The target was a DinB family protein from Actinomycetota: MDRDALLGREDEAWSAFVDAFAGLPDDRREVEGVVPGWSVKDLVWHCGYWADYVGDVLERISAGQPEPPDQDWEALNTMVAEDGKRLPWDEVIVAAERGRDRARAALIAMSDVTDAAASEFTDETFDHYEEHTAEIAAFAAAGKG

The starting antibody Fv, numbered sequentially along each chain, was: VH: QVQLQESGPGLVKPSETLSLTCTVSGFTGPHYRDHWVRQAPGKGLEWLGVILDNGRTFYNTPFTSRLTISVDTSKNQFSLKLSSVTAADTAVYYCARGGYFSIRHWGQGTLVTVSS VL: EIVLTQSPDFQSVTPKEKVTITCRASQSVKNKLHWYQQKPDQSPKLLIKHVDIYMSGIPSRFSGSGSGTDFTLTINSLEAEDAATYYCQQSVGNPWTFGQGTKLEIK

Nothing was measured; all structures and effects on binding are computed predictions.

The first variant combined heavy P30L and light H50W. Heavy Pro30 had rested against target Trp50 and Trp73, and light His50 had hydrogen-bonded to target Asp127. The predicted outcome was a steep decline in binding. No reliable pose emerged to show which substitution was responsible.

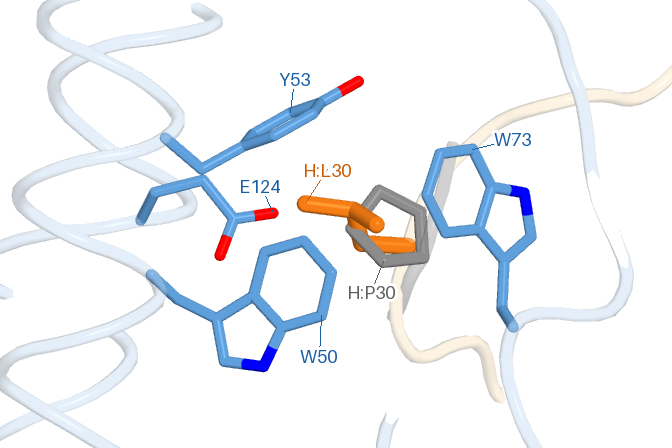
Heavy P30L is overlaid on the earlier pose, with the old side chain gray, the new one orange, and target Trp50, Tyr53, Trp73 and Glu124 blue. Each close-up shows one of several predicted models, with close polar atoms joined by dashes; the description keeps to bonds found in a majority of the models.

Heavy T28S and D53S replaced a threonine with no stable contact and an aspartate that grazed target Glu74. This variant was predicted to rank alongside the working design, still the starting sequence. Neither serine engaged the target, suggesting that both positions were peripheral.

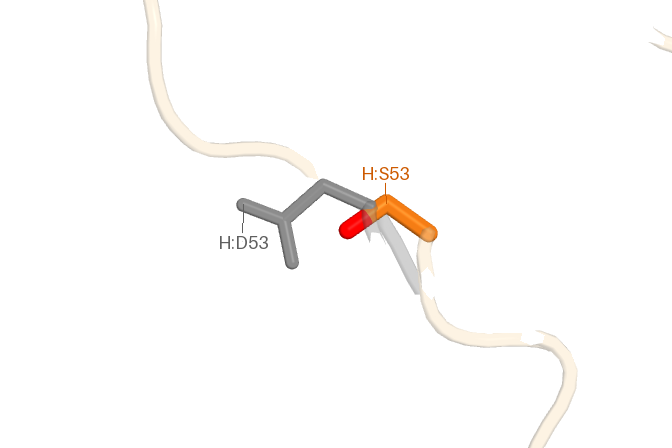
Heavy D53S is shown with no target residue close enough to draw.

Heavy H31D removed a histidine that hydrogen-bonded to target Trp50 and Glu124. Predicted binding became far worse. The complex could not be modelled reliably, but this background may have depended on those bonds.

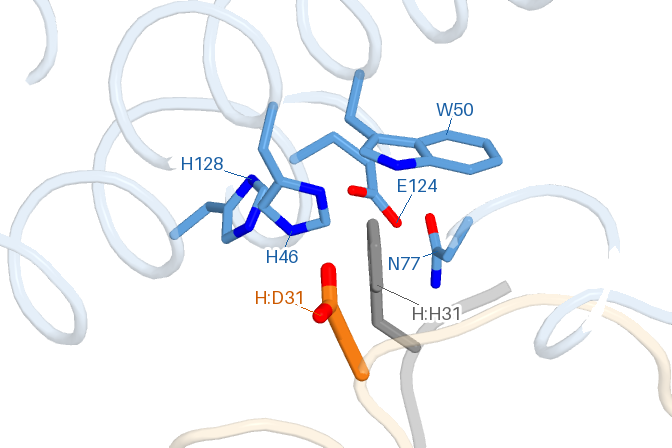
Heavy H31D is overlaid on the earlier pose near target His46, Trp50, Glu124 and His128.

Heavy P30S altered the proline against the two target tryptophans, while light Y54K replaced a tyrosine that brushed target Met1 and Asp115. The model indicated a much weaker interface. Without a dependable pose, lost nonpolar packing was only a possible cause.

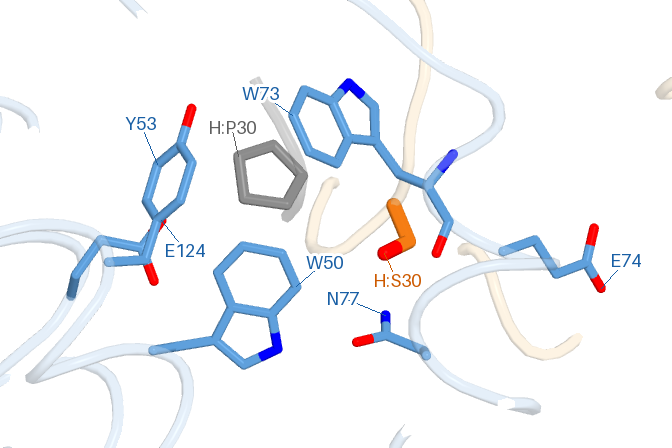
Heavy P30S is overlaid on the earlier pose near target Trp50 and Trp73.

Heavy P30S and H31D together changed both CDR-H1 residues that lay against target Trp50. The modelled variant appeared to be a far weaker binder. Its placement was uncertain, as with the earlier substitutions at these positions.

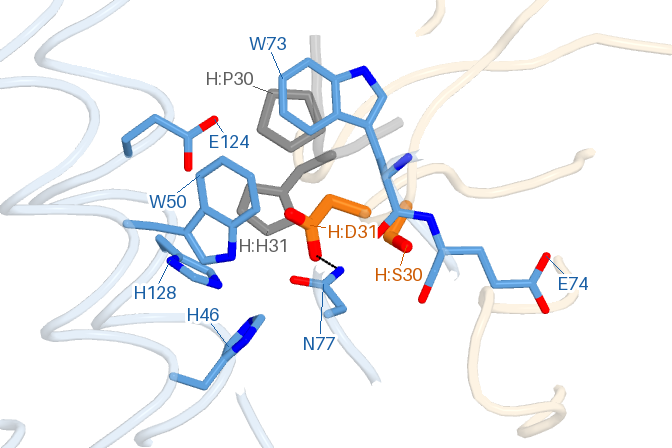
Heavy P30S and H31D are shown near target His46, Trp50, Trp73 and Glu124.

Heavy Y100Q was paired with light K32R. The tyrosine had contacted target Asp127, His128 and Glu131, and the lysine had formed a salt bridge with target Glu130. The result was a large decline in predicted binding, with no trustworthy pose. Since arginine preserves the charge, the tyrosine's lost packing was a plausible but unisolated cause.

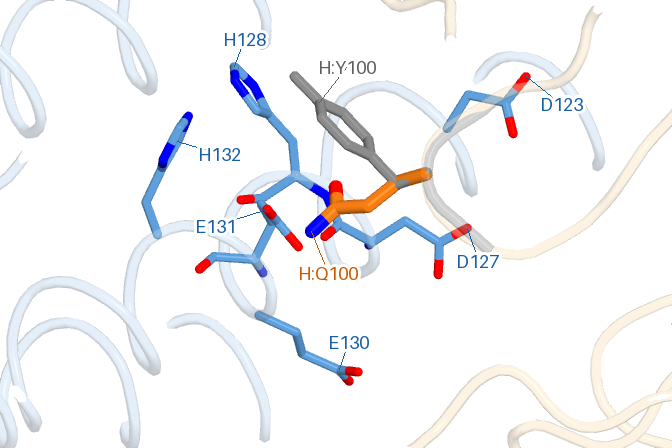
Heavy Y100Q is overlaid on the earlier pose near target Asp127, His128 and Glu131.

Heavy F27H and R33N came with light S56M. The original residues had, respectively, packed against target Asp70, paired with Glu131, and skimmed Asp115 and Ala116. The variant was predicted to rank below the working design. Removing the arginine's salt bridge may have contributed, although the pose was unresolved.

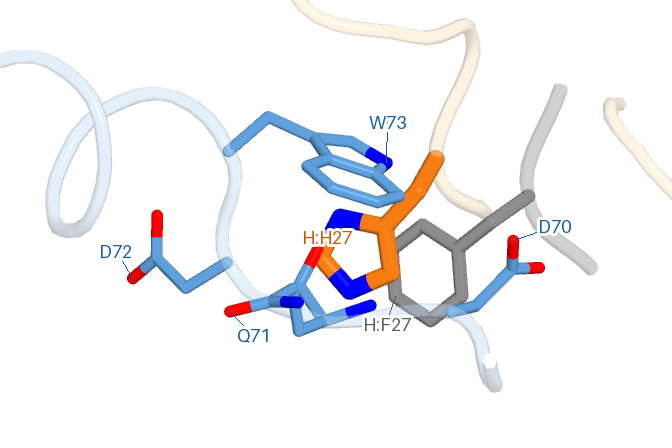
Heavy F27H is shown near target Asp70, Gln71, Asp72 and Trp73.

Heavy P30I and D53S were combined with light N31D. The proline had lain against target Trp50 and Trp73, whereas heavy Asp53 and light Asn31 had only grazed target Glu74 and Arg9, respectively. Predicted binding improved, and this became the working design. Heavy Ile30 kept both tryptophan contacts, reached target Glu124 and made a backbone hydrogen bond to target Asn77, while light Asp31 formed a salt bridge with target Arg9. Either could explain the gain; heavy Ser53 remained marginal.

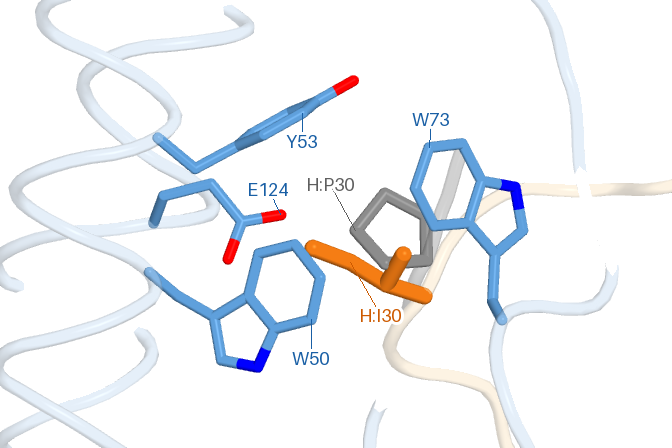
Heavy P30I is shown with target Trp50, Tyr53, Trp73 and Glu124.

Heavy H31D was tested in this background, where the histidine touched target Trp50 and His128 and hydrogen-bonded to Glu124. The model indicated a stronger interface, and the substitution was kept. The aspartate hydrogen-bonded to target His46, His128 and His132, a cluster well suited to a carboxylate. Its earlier failure implied a dependence on context, perhaps on the neighbouring heavy Ile30.

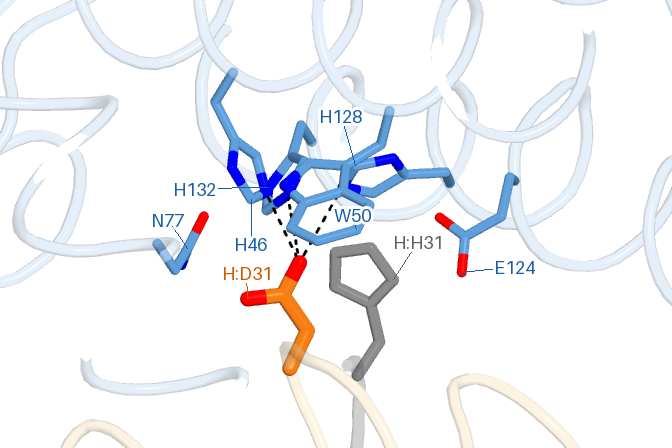
Heavy H31D is shown with target His46, His128 and His132.

Heavy N54Y and Y100L were joined by light H50N. Heavy Asn54 had brushed target Pro36, while heavy Tyr100 and light His50 had hydrogen-bonded to target His128 and Asp127, respectively. As modelled, the variant seemed no different as a binder and was set aside. Heavy Tyr54 rested on target Pro36, heavy Leu100 retained packing against target His128 and Glu131 without the hydrogen bond, and light Asn50 still bonded to target Asp127. Gains and losses may have cancelled.

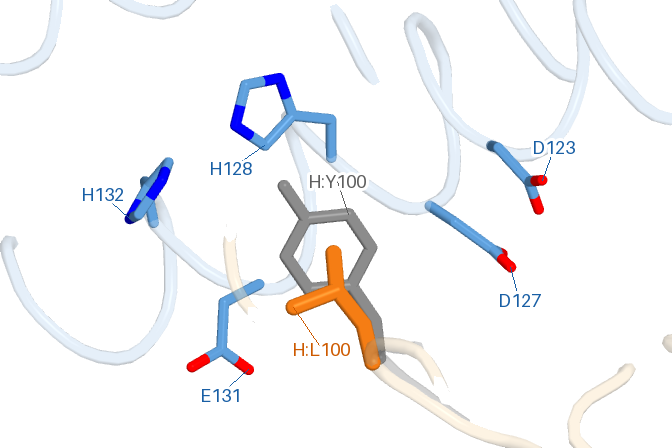
Heavy Y100L is shown with target Asp127, His128 and Glu131.

Heavy T28S and light K32Y replaced a threonine at the edge of target Trp73 and the lysine paired with target Glu130. The outcome was an improvement in predicted binding, and both were carried forward. Light Tyr32 hydrogen-bonded to target Glu130, and light Asp52 gained a bond to the backbone of target Met1. Heavy Ser28 stayed peripheral, making the tyrosine the likelier contributor, though it was not tested alone.

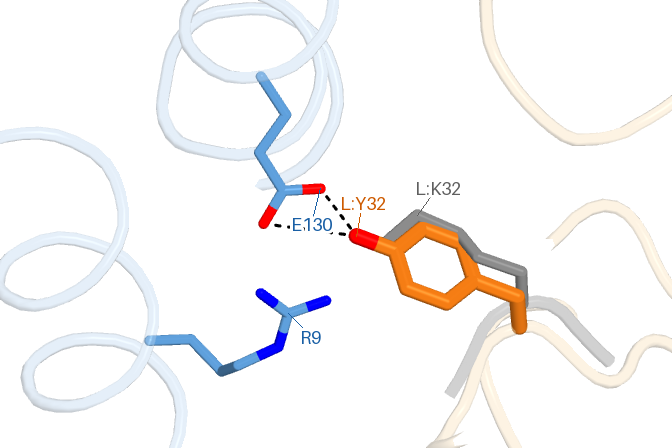
Light K32Y is shown with target Arg9 and Glu130.

Heavy G99K added a side chain at a CDR-H3 position with no persistent contact. The variant was predicted to rank above the working design and replaced it. The lysine lay along target Asp123 and formed a salt bridge with target Glu124. Complementing this acidic patch probably outweighed the loss of the hydrogen bond from heavy Tyr100 to target His128.

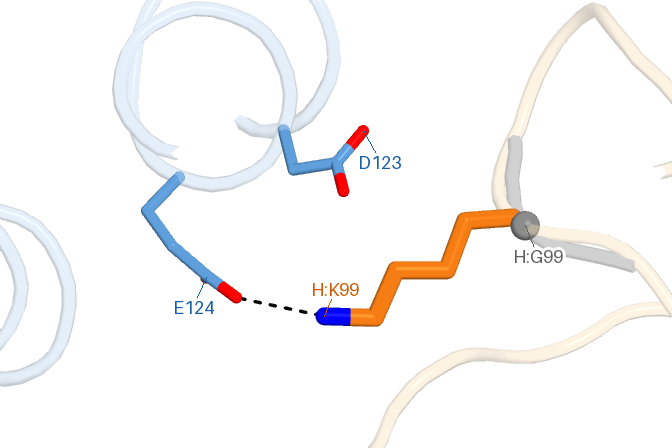
Heavy G99K is shown with target Asp123 and Glu124.

Heavy L52A shortened a CDR-H2 leucine that scarcely reached target Glu131. Predicted binding stayed about where it was, and the leucine was retained. The alanine made no lasting contact, suggesting that little had been at stake.

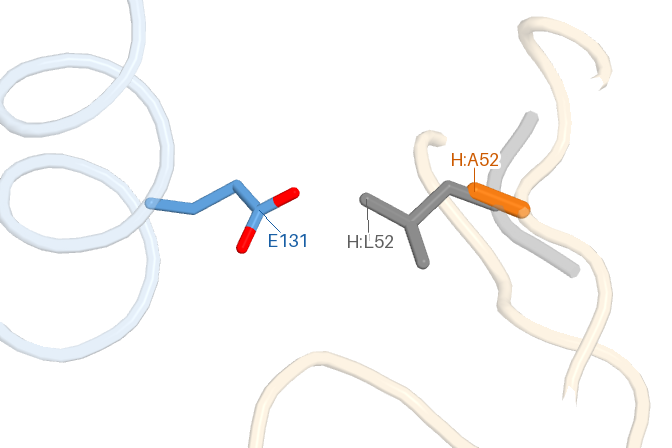
Heavy L52A is shown with target Glu131.

Heavy N54K replaced an asparagine that now rested on target Val35. The model left the interface about as strong as before, and the substitution was not adopted. The lysine contacted target Pro36 instead, apparently an even trade within the same loop.

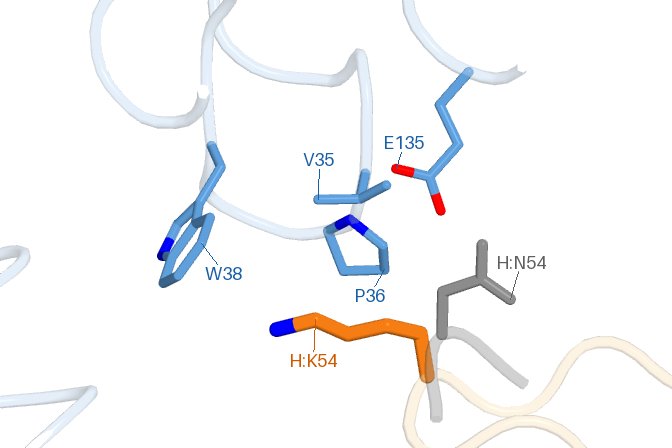
Heavy N54K is shown with target Val35, Pro36, Trp38 and Glu135.

Heavy Y100P, light Y32R and light Y54E removed three tyrosines. The first had covered target Asp123, Asp127, His128 and Glu131, the second had bonded to Glu130, and the third had leaned on Asp115. The modelled variant appeared to be a far weaker binder. Heavy Pro100 retained only target Glu131, light Arg32 paired with target Glu130 but approached Arg9, and light Glu54 sat near target Asp115. Lost packing and like-charge repulsion probably acted together.

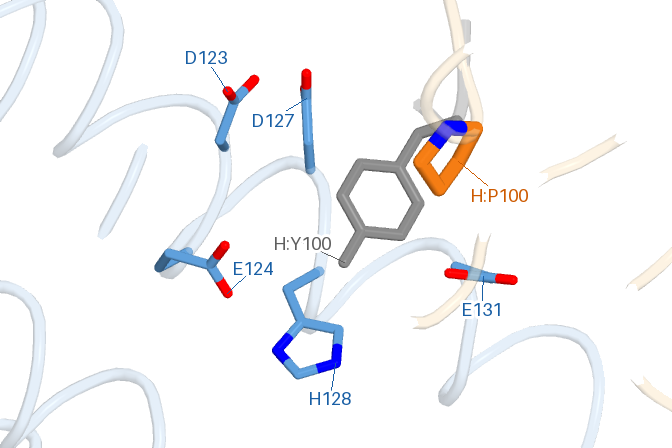
Heavy Y100P is shown with target Asp123, Asp127, His128 and Glu131.

Heavy R33K and G55L changed the arginine paired with target Glu131 and a glycine without stable contacts. The predicted outcome was improved binding, and both were kept. Heavy Lys33 preserved the salt bridge, and heavy Leu55 packed against target Pro36. Heavy Ile30 gained target Val35 and Trp38, while heavy Phe27 left target Asp70 through Asp72. Better nonpolar coverage of the loop around target Pro36 may explain the pair's effect.

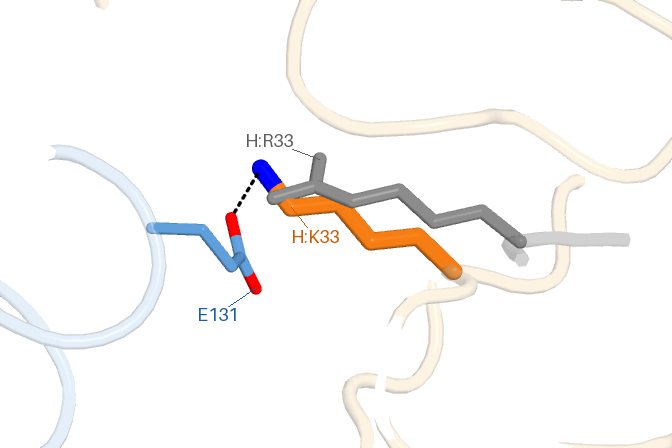
Heavy R33K is shown with target Glu131.

Light D31Y replaced the aspartate paired with target Arg9. The variant was predicted to rank below the working design and was dropped. The tyrosine hardly reached that arginine, and heavy Ile30 lost target Val35 and Trp38. The missing salt bridge was the most direct explanation.

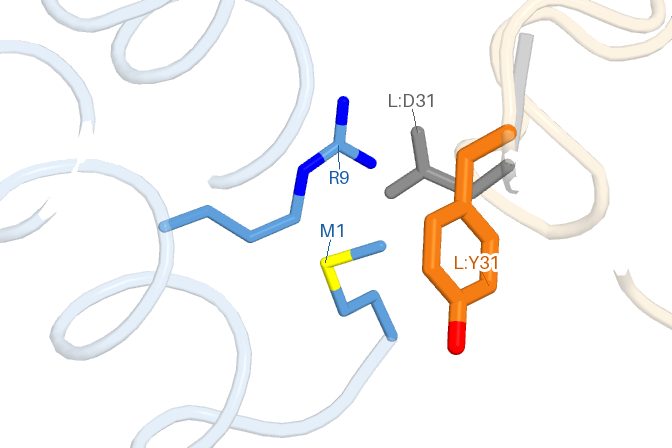
Light D31Y is shown with target Met1 and Arg9.

The best design carried heavy T28S, P30I, H31D, R33K, D53S, G55L and G99K with light N31D and K32Y. It had a confidently modelled interface and was predicted to bind far better than the start.

Its sequence was: VH: QVQLQESGPGLVKPSETLSLTCTVSGFSGIDYKDHWVRQAPGKGLEWLGVILSNLRTFYNTPFTSRLTISVDTSKNQFSLKLSSVTAADTAVYYCARGKYFSIRHWGQGTLVTVSS VL: EIVLTQSPDFQSVTPKEKVTITCRASQSVKDYLHWYQQKPDQSPKLLIKHVDIYMSGIPSRFSGSGSGTDFTLTINSLEAEDAATYYCQQSVGNPWTFGQGTKLEIK

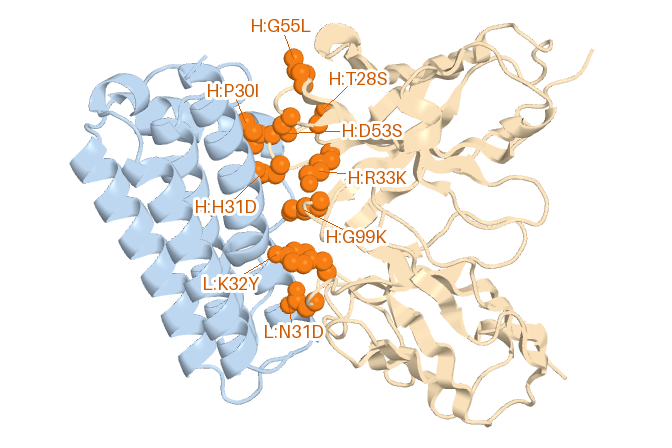
The final complex is shown with the target pale blue, the binder pale orange and the substituted side chains as orange spheres.

Overall, the predictions favored a binder that complemented the target's acidic helical face, with heavy Lys33, Lys99 and Arg104 meeting target Glu131, Glu124 and Asp123, and light Lys49 also meeting Asp123. Light His50 and Tyr32 supplied hydrogen bonds to target Asp127 and Glu130. Carboxylates were favored at light 31, facing target Arg9, and at heavy 31, facing the target histidines, though the latter only in a background containing heavy Ile30. Nonpolar side chains at heavy 30 and 55 covered target Val35, Pro36 and Trp38, while bulky ones at heavy 100 and 101 and light 53 and 54 lay along the helical surface. The predictions disfavored losing the salt bridge to target Arg9, as well as combinations that put serine or leucine at heavy 30, glutamine or proline at heavy 100, or like charges beside target Arg9 and Asp115.